Q: What is the target?

A: A winged helix-turn-helix transcriptional regulator from Alicyclobacillus, or possibly one domain of it. The binder is a nanobody.

Q: The target's sequence is MMAAKQTALSERQLDVLNCIKEHVQANGYPPTTREIGEILNMKSTSTVHQHLGRLRDKGYVDWIDGAPRTLRIVK

The starting nanobody is QVQLQESGGGLVQPGGSLRLSCAASGSGATILAMGWYRQAPGKQREQVATITRSGSTNYADSVKGRFTISRDNAKNTVYLQMNSLKPEDTAVYYCNAKWVERGEPLQDSWGQGTQVTVSS

A model of the two together, with the target as the first chain:
């Protein structure tokens, strides 16, 4: 999905954002990093976490370290 | 629960083409991703191609440029167009769906598999 001009995100970072949005819409709560990796078929959860870190640095997402399912879209 | 029905496998000569289809059914479930995996005798099952609800795709390196995954969201059906088939593509191809129901963790469903044989 081509986001409007709001994104400076890589294709994979946009995939992660869309995955979070769709999981919340379908299930009512955010996915874990493992679930994101499974849905997007990424090699490891550390790869997912790296993308999430870059999204957080850019102000797109936030979460509470050590607390499961606290991932949320900020903007 | 999500049930999967595969079709389209068969025997084909090298360089030929096949199109696999997988239809998903089940009430109350939202399918977040679907895809194709394959397993040759004596080998581990490997990812071939996946597609998410939003259209994000992932392909195994060995099939890039030859295989194309697509999805009809209205029908919950995925297709795998396989061109330029090689003997090493010979395997049982399994459809997979990753899905949720409200209040439940992410779940998987698998098809029964369909044989693809590329004559060598």
């Amino acid at each position: 999905m081509m986001a409007a001009k709001q994104t400076a995100l890589s294709e994979r970072q946009l995939d992660v954002l869309n995955c979070i949005k769709e999981h919340v819409q379908a299930n009512g709560y955010p996915p874990t990093t493992r679930e994101i990796g499974e849905i997007l078929n990424m090699k490891s959860t550390s790869t997912v976490h790296q993308h999430l870190g870059r999204l957080r640095d850019k102000g797109y997402v936030d979460w509470i370290d050590g607390a499961p399912r606290t991932l949320r879209i900020v903007k | 629960q999500v049930q999967l029905q595969e079709s389209g496998g068969g025997l084909v000569q090298p360089g030929g083409s096949l199109r696999l289809s997988c239809a998903a059914s089940g009430s109350g479930a939202t399918i977040l991703a679907m895809g194709w995996y394959r397993q040759a005798p004596g080998k581990q099952r490997e990812q071939v191609a996946t597609i998410t609800r939003s259209g994000s795709t992932n392909y195994a390196d060995s099939v890039k440029g030859r295989f194309t995954i697509s999805r009809d969201n209205a029908k919950n059906t995925v297709y795998l167009q396989m061109n330029s088939l090689k003997p090493e593509d010979t395997a049982v191809y399994y459809c997979n769906a990753k899905w949720v129901e409200r209040g439940e963790p992410l779940q998987d469903s698998w098809g029964q598999g369909t044989q693809v044989t590329v004559s060598s």

Where does it sit?

A: On helical target residues from R12 to L40, notably D15, E22, E35, E38 and I39, and on loop residues G28, Y29 and N41. Numbering is sequential along each chain, not by an antibody scheme. All structures here are modeled, so every binding effect is a prediction, not a measurement.

Q: What does the nanobody edit L32A+R53D do?

A: It brings a large predicted loss. In the baseline, CDR1's L32 rests against target E22, H23 and I39, and CDR2's R53 against E22. The variant has no reliable placement. Alanine probably leaves a gap while aspartate repels E22, but their effects can't be separated.

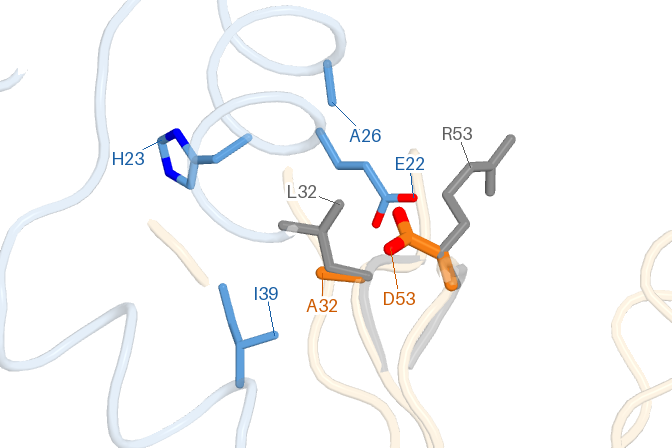
L32A+R53D overlaid on the earlier pose near E22, H23 and I39, with old side chains gray, new ones orange and target residues blue. Throughout, dashed lines are the polar contacts of just the one model drawn; the description keeps to bonds found in a majority of the models.

Q: And R53W+N58A, both in CDR2?

A: Predicted binding is weaker. W53 still lies against target E22, though without arginine's complementary charge. A58 gives up asparagine's hydrogen bonds to the backbone of target L40 and N41, and only grazes L40. Either edit could be responsible.

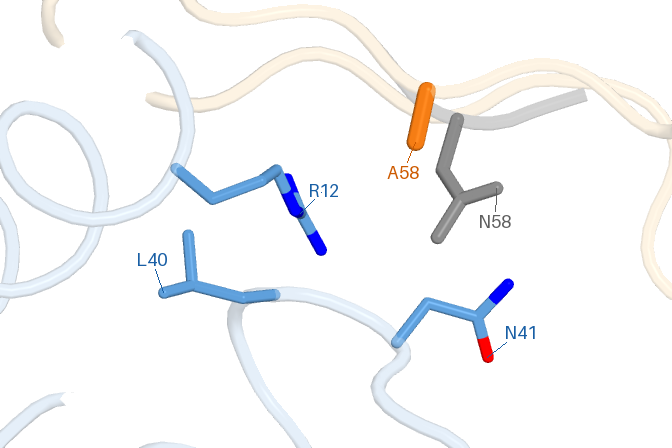
N58A beside target R12, L40 and N41.

Q: What about A33Y+G103R?

A: The pair is predicted to destabilize the complex greatly, leaving no dependable pose. CDR1's small A33 sits against target I39, where a ring may not fit. In CDR3, G103 hydrogen-bonds through its backbone to target N27, an arrangement arginine might disturb.

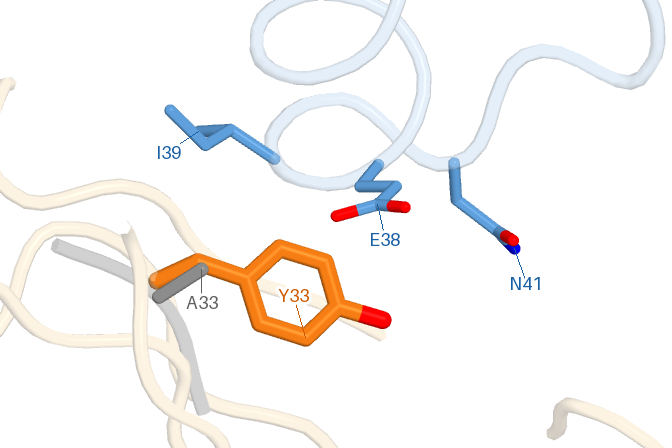
A33Y beside target E38, I39 and N41.

Q: How does S54R fare?

A: It is predicted to be deleterious. Serine's backbone hydrogen bond to target E22 gives way to a salt bridge with E22 and packing on N18 and E22. But binder L32 loses target H23, S56 its packing on D15, and N58 its bond to L40. The salt bridge apparently doesn't repay that disruption.

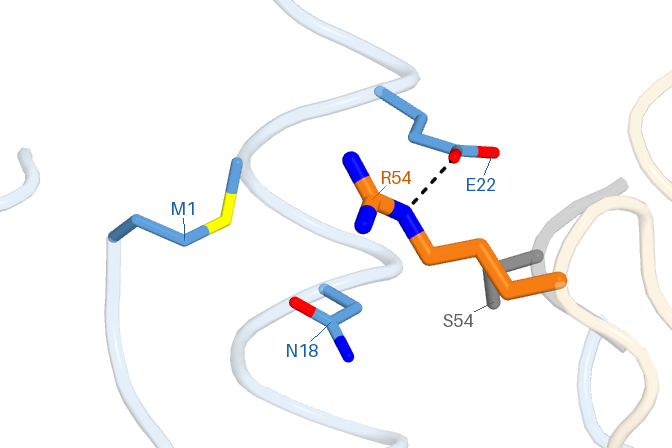
S54R beside target N18 and E22.

Q: What happens with T52L+S56G?

A: A predicted gain, and this becomes the baseline. T52 touched target I39, whereas L52 lies against D15 and L40. G56 gives up serine's hydrogen bond to D15. Binder N58 trades its hydrogen bonds for contact with target R12, while binder S54 picks up N18 and K98 picks up I39. Leucine's larger nonpolar surface may outweigh the lost bonds, with glycine making room, though neither edit is tested alone.

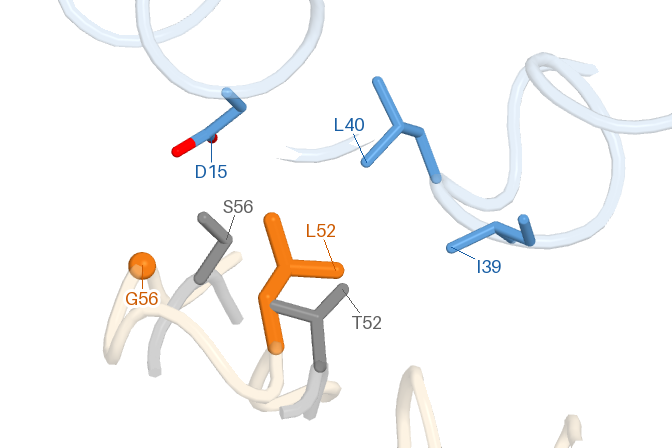
T52L+S56G beside target D15, I39 and L40.

Q: What does G103E+E104G do in CDR3?

A: It is predicted to be neutral, so the baseline stays. E103 adds a backbone-to-backbone hydrogen bond with target N27, and G104 keeps the bonds to target N27 and Y29. These all use the binder's main chain, which may explain why moving the glutamate matters little.

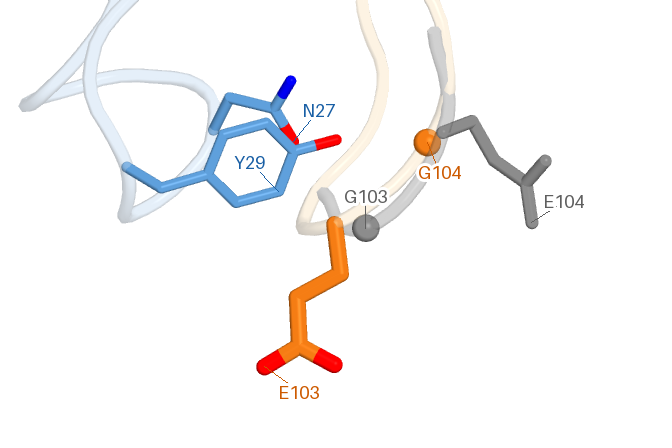
G103E+E104G beside target N27 and Y29.

Q: And G103E alone?

A: That is less likely to bind, by the model. E103 keeps glycine's backbone bond to target N27 and adds nothing. Comparison with the previous trial suggests that glutamate here needs glycine next door, perhaps for flexibility or to avoid adjacent negative charges.

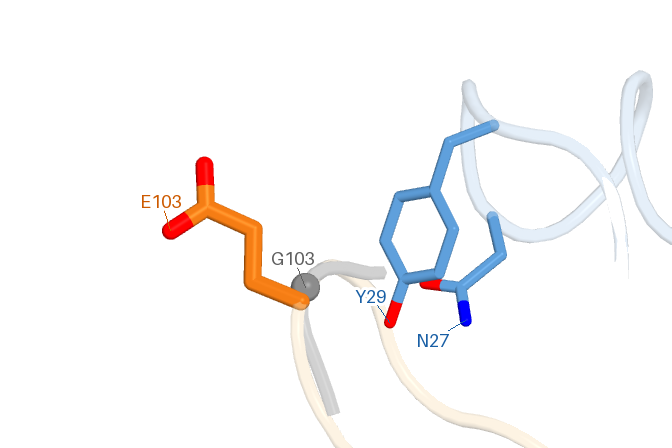
G103E beside target N27 and Y29.

Q: How about V100Q+L106W?

A: Predicted binding is far weaker, with no settled pose. In the baseline's CDR3, V100 nestles against target A26 and N27, and L106 against E35, E38 and I39. A longer polar side chain and a bulky ring may each fit poorly where compact nonpolar ones sat.

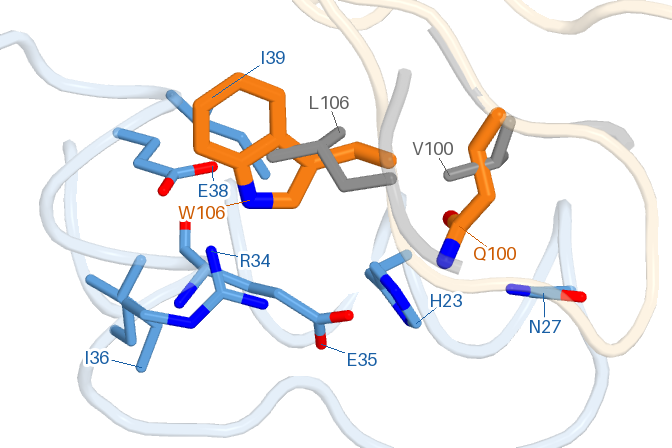
V100Q+L106W overlaid on the earlier pose near target N27, E35, E38 and I39.

Q: What does T30F do in CDR1?

A: It gives a predicted loss. Phenylalanine touches target A26 as threonine did, but binder V100 loses its own contact with A26. The ring may crowd the spot they share.

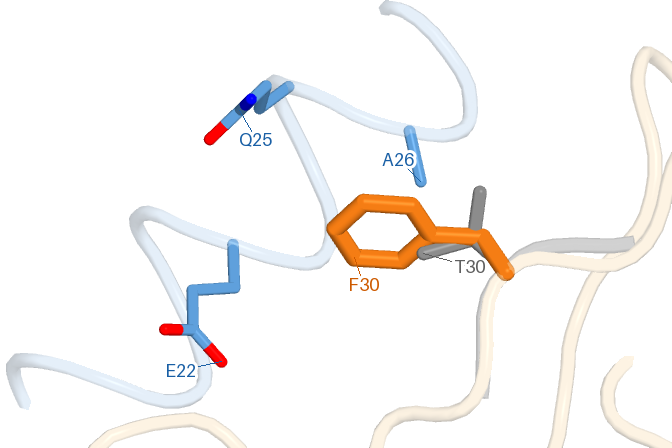
T30F beside target E22, Q25 and A26.

Q: And R53F+R102Y?

A: Together they are predicted to be strongly deleterious. F53 stays against target E22, and Y102 packs on target N27, where R102 only brushed Q25 through G28. Those contacts don't explain so large a drop. Removing positive charges near an acidic surface might.

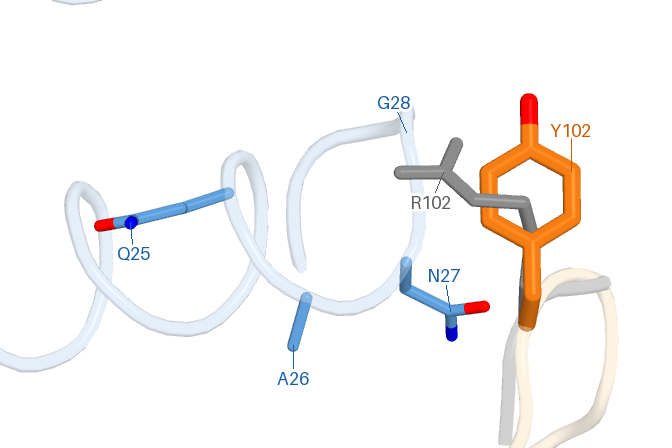
R102Y beside target Q25, A26, N27 and G28.

Q: What about N58W?

A: It is predicted to destabilize the complex. Asparagine lay against target R12, but tryptophan hardly reaches it, and binder V100 again loses target A26. The larger side chain may shift the nanobody slightly.

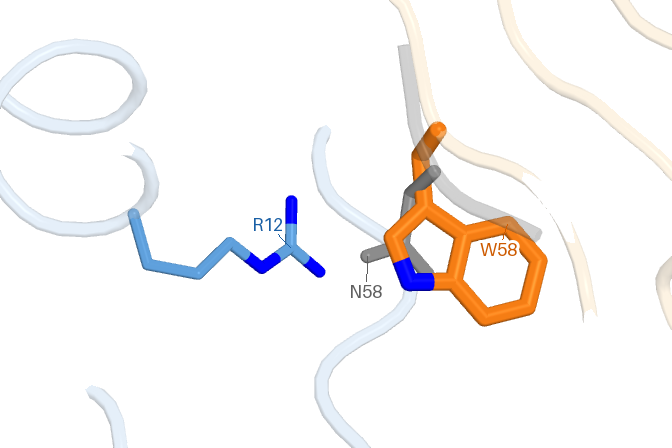
N58W beside target R12.

Q: How does S54L+E104T fare?

A: Predicted binding is weaker. L54 adds packing on target E22 to serine's contact with N18, and T104 keeps the backbone bonds to target N27 and Y29. The contacts don't reveal the cause, though leucine may suit those polar neighbors poorly.

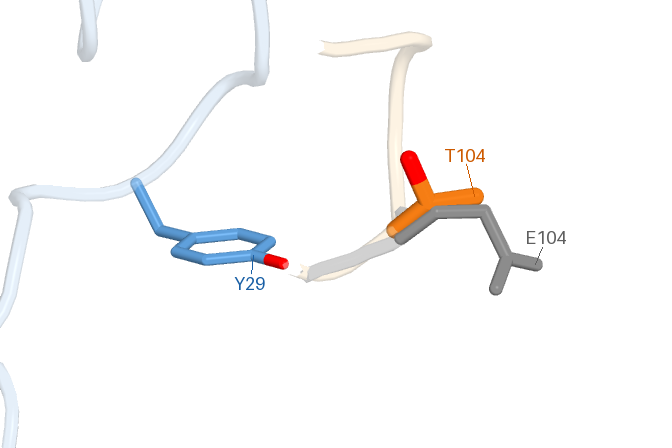
E104T beside target Y29.

Q: And S54Y+E104D?

A: The result is a predicted loss. Y54 keeps target N18 and hydrogen-bonds to D15, while D104 retains its backbone bonds. Binder R102 gains a backbone bond to target N27, but N58 loses target R12. Every larger residue tried at 54 accompanies a loss, suggesting that small is preferable, though only S54R is tested alone.

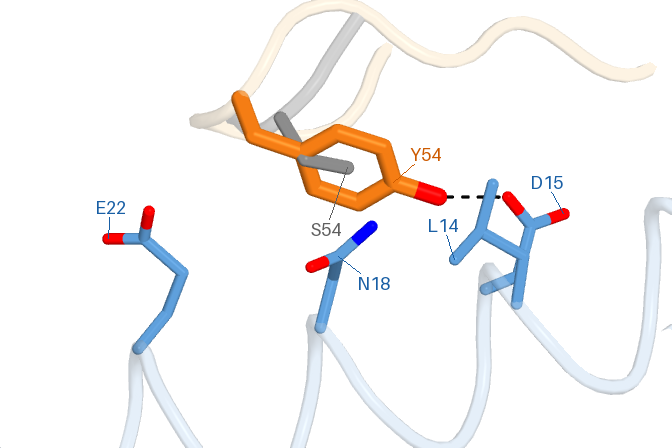
S54Y beside target D15, N18 and E22.

Q: What does E104G+Q107G do?

A: It is predicted to be beneficial and becomes the baseline. G104 keeps the backbone bonds to target N27 and Y29, and binder G103 gains a backbone-to-backbone bond with N27. Position 107 has no lasting target contact before or after, so the glycines may work by letting CDR3 settle differently.

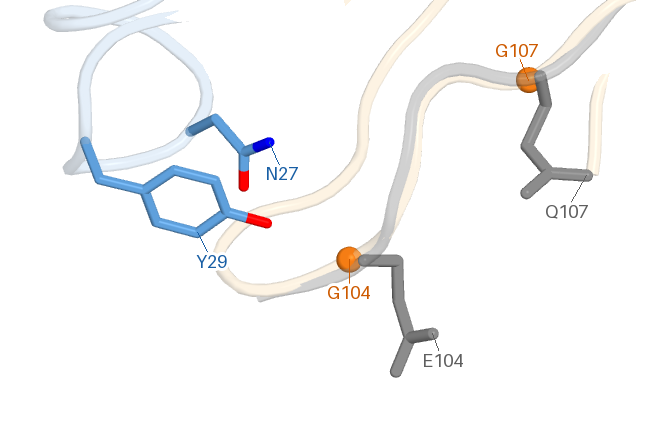
E104G+Q107G with target N27 and Y29.

Q: What about G103E on this baseline?

A: Now predicted binding is stronger, and the edit is carried forward. E103 keeps the backbone-to-backbone bond with target N27 and packs on Y29. Its other bond to N27 goes, as does binder G104's to Y29, but binder E101 gains a backbone bond to N27. This design differs from the neutral G103E+E104G variant only by Q107G, so that glycine appears to help indirectly.

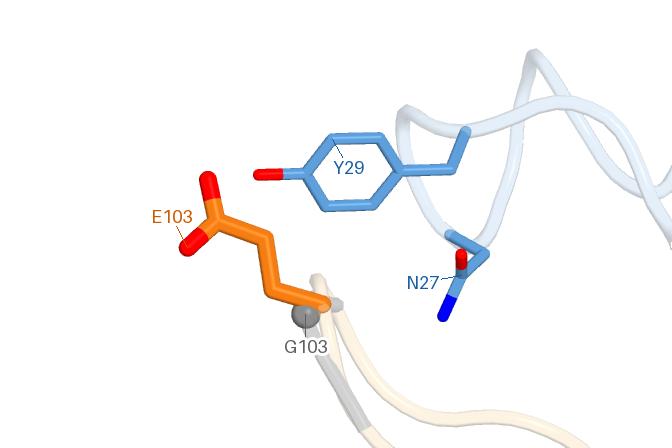
G103E beside target N27 and Y29.

Q: And E101S+L106Y?

A: That variant is much less likely to bind, by the model, and has no trustworthy pose. E101 bonded to target N27 through its backbone, which serine could also do. Suspicion falls on crowding at target E35, E38 and I39, where L106 sat, but neither ring tried at 106 is tested alone.

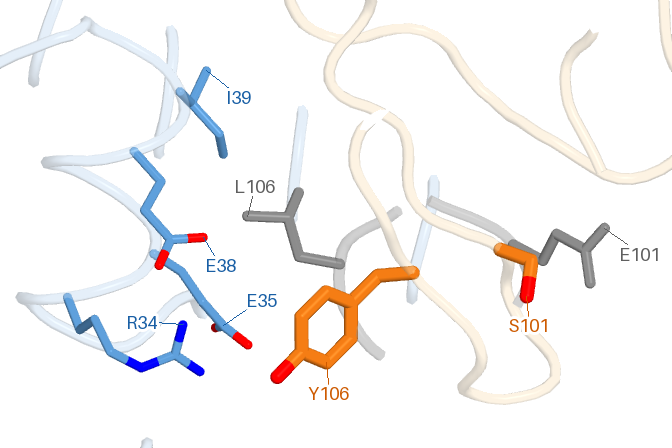
E101S+L106Y overlaid on the earlier pose near target E35, E38 and I39.

Q: How about L32G+V100I?

A: The predicted loss is large, and the docking becomes uncertain. Glycine removes the side chain that covered target E22, H23 and I39, while isoleucine adds bulk where V100 met target A26 and N27. The result echoes the L32A pair, though the second edit again clouds the cause.

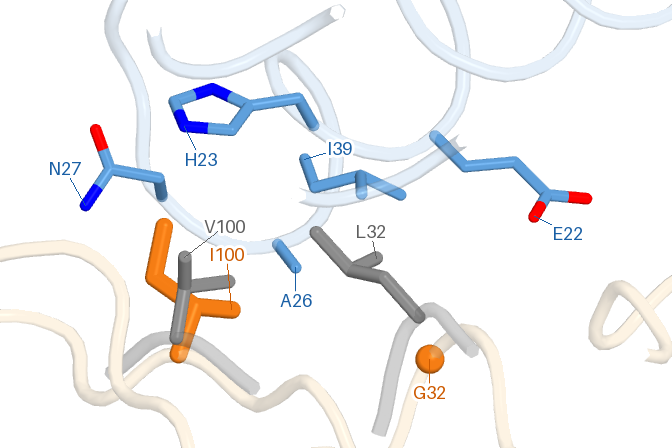
L32G+V100I overlaid on the earlier pose near target E22, H23, A26, N27 and I39.

Q: What does T30V+E103G do?

A: It is predicted to be deleterious. V30 touches target A26 as threonine did. G103 loses the packing on target Y29, and binder E101 loses its bond to N27, although the earlier backbone bonds from 103 and 104 return. Undoing G103E could account for the loss, so valine's effect is unclear.

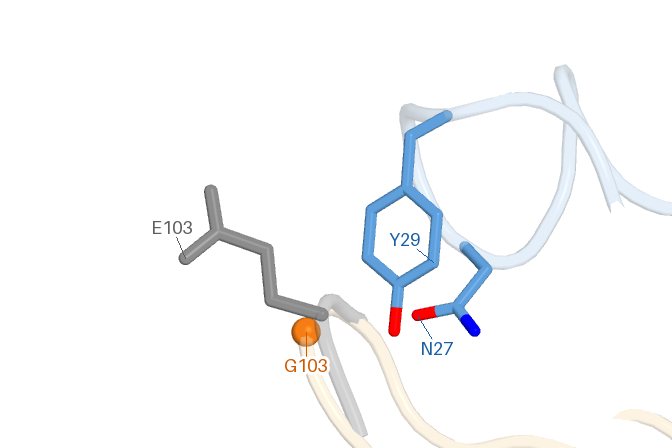
E103G beside target N27 and Y29.

Q: Which design is best overall?

A: The one carrying T52L+S56G+G103E+E104G+Q107G. Its modeled interface is confident, and its predicted binding is far stronger than the start's.

Its sequence is QVQLQESGGGLVQPGGSLRLSCAASGSGATILAMGWYRQAPGKQREQVATILRSGGTNYADSVKGRFTISRDNAKNTVYLQMNSLKPEDTAVYYCNAKWVEREGPLGDSWGQGTQVTVSS

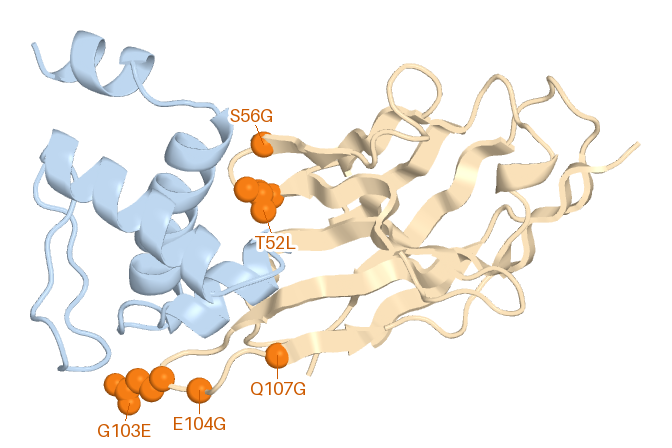
The final complex, with the target pale blue, the binder pale orange and side chains that differ from the start as orange spheres.

Q: What does this target want from a binder?

A: The predictions favor compact nonpolar side chains around target I39, from binder L32, A33 and L106, with V100 against target A26 and N27 and L52, paired with G56, against D15 and L40. They favor keeping binder R53 and K98 beside target E22 and E38, and modest polar residues at 30, 54 and 58. Target N27 takes backbone hydrogen bonds from CDR3, and binder E103 against target Y29 is favored when glycines occupy 104 and 107.

They disfavor shrinking L32, replacing R53, enlarging S54, and putting aromatic rings at 30, 33, 58 or 106, though much of that evidence comes from paired edits. Even a new salt bridge can lower predicted binding when neighboring contacts are lost.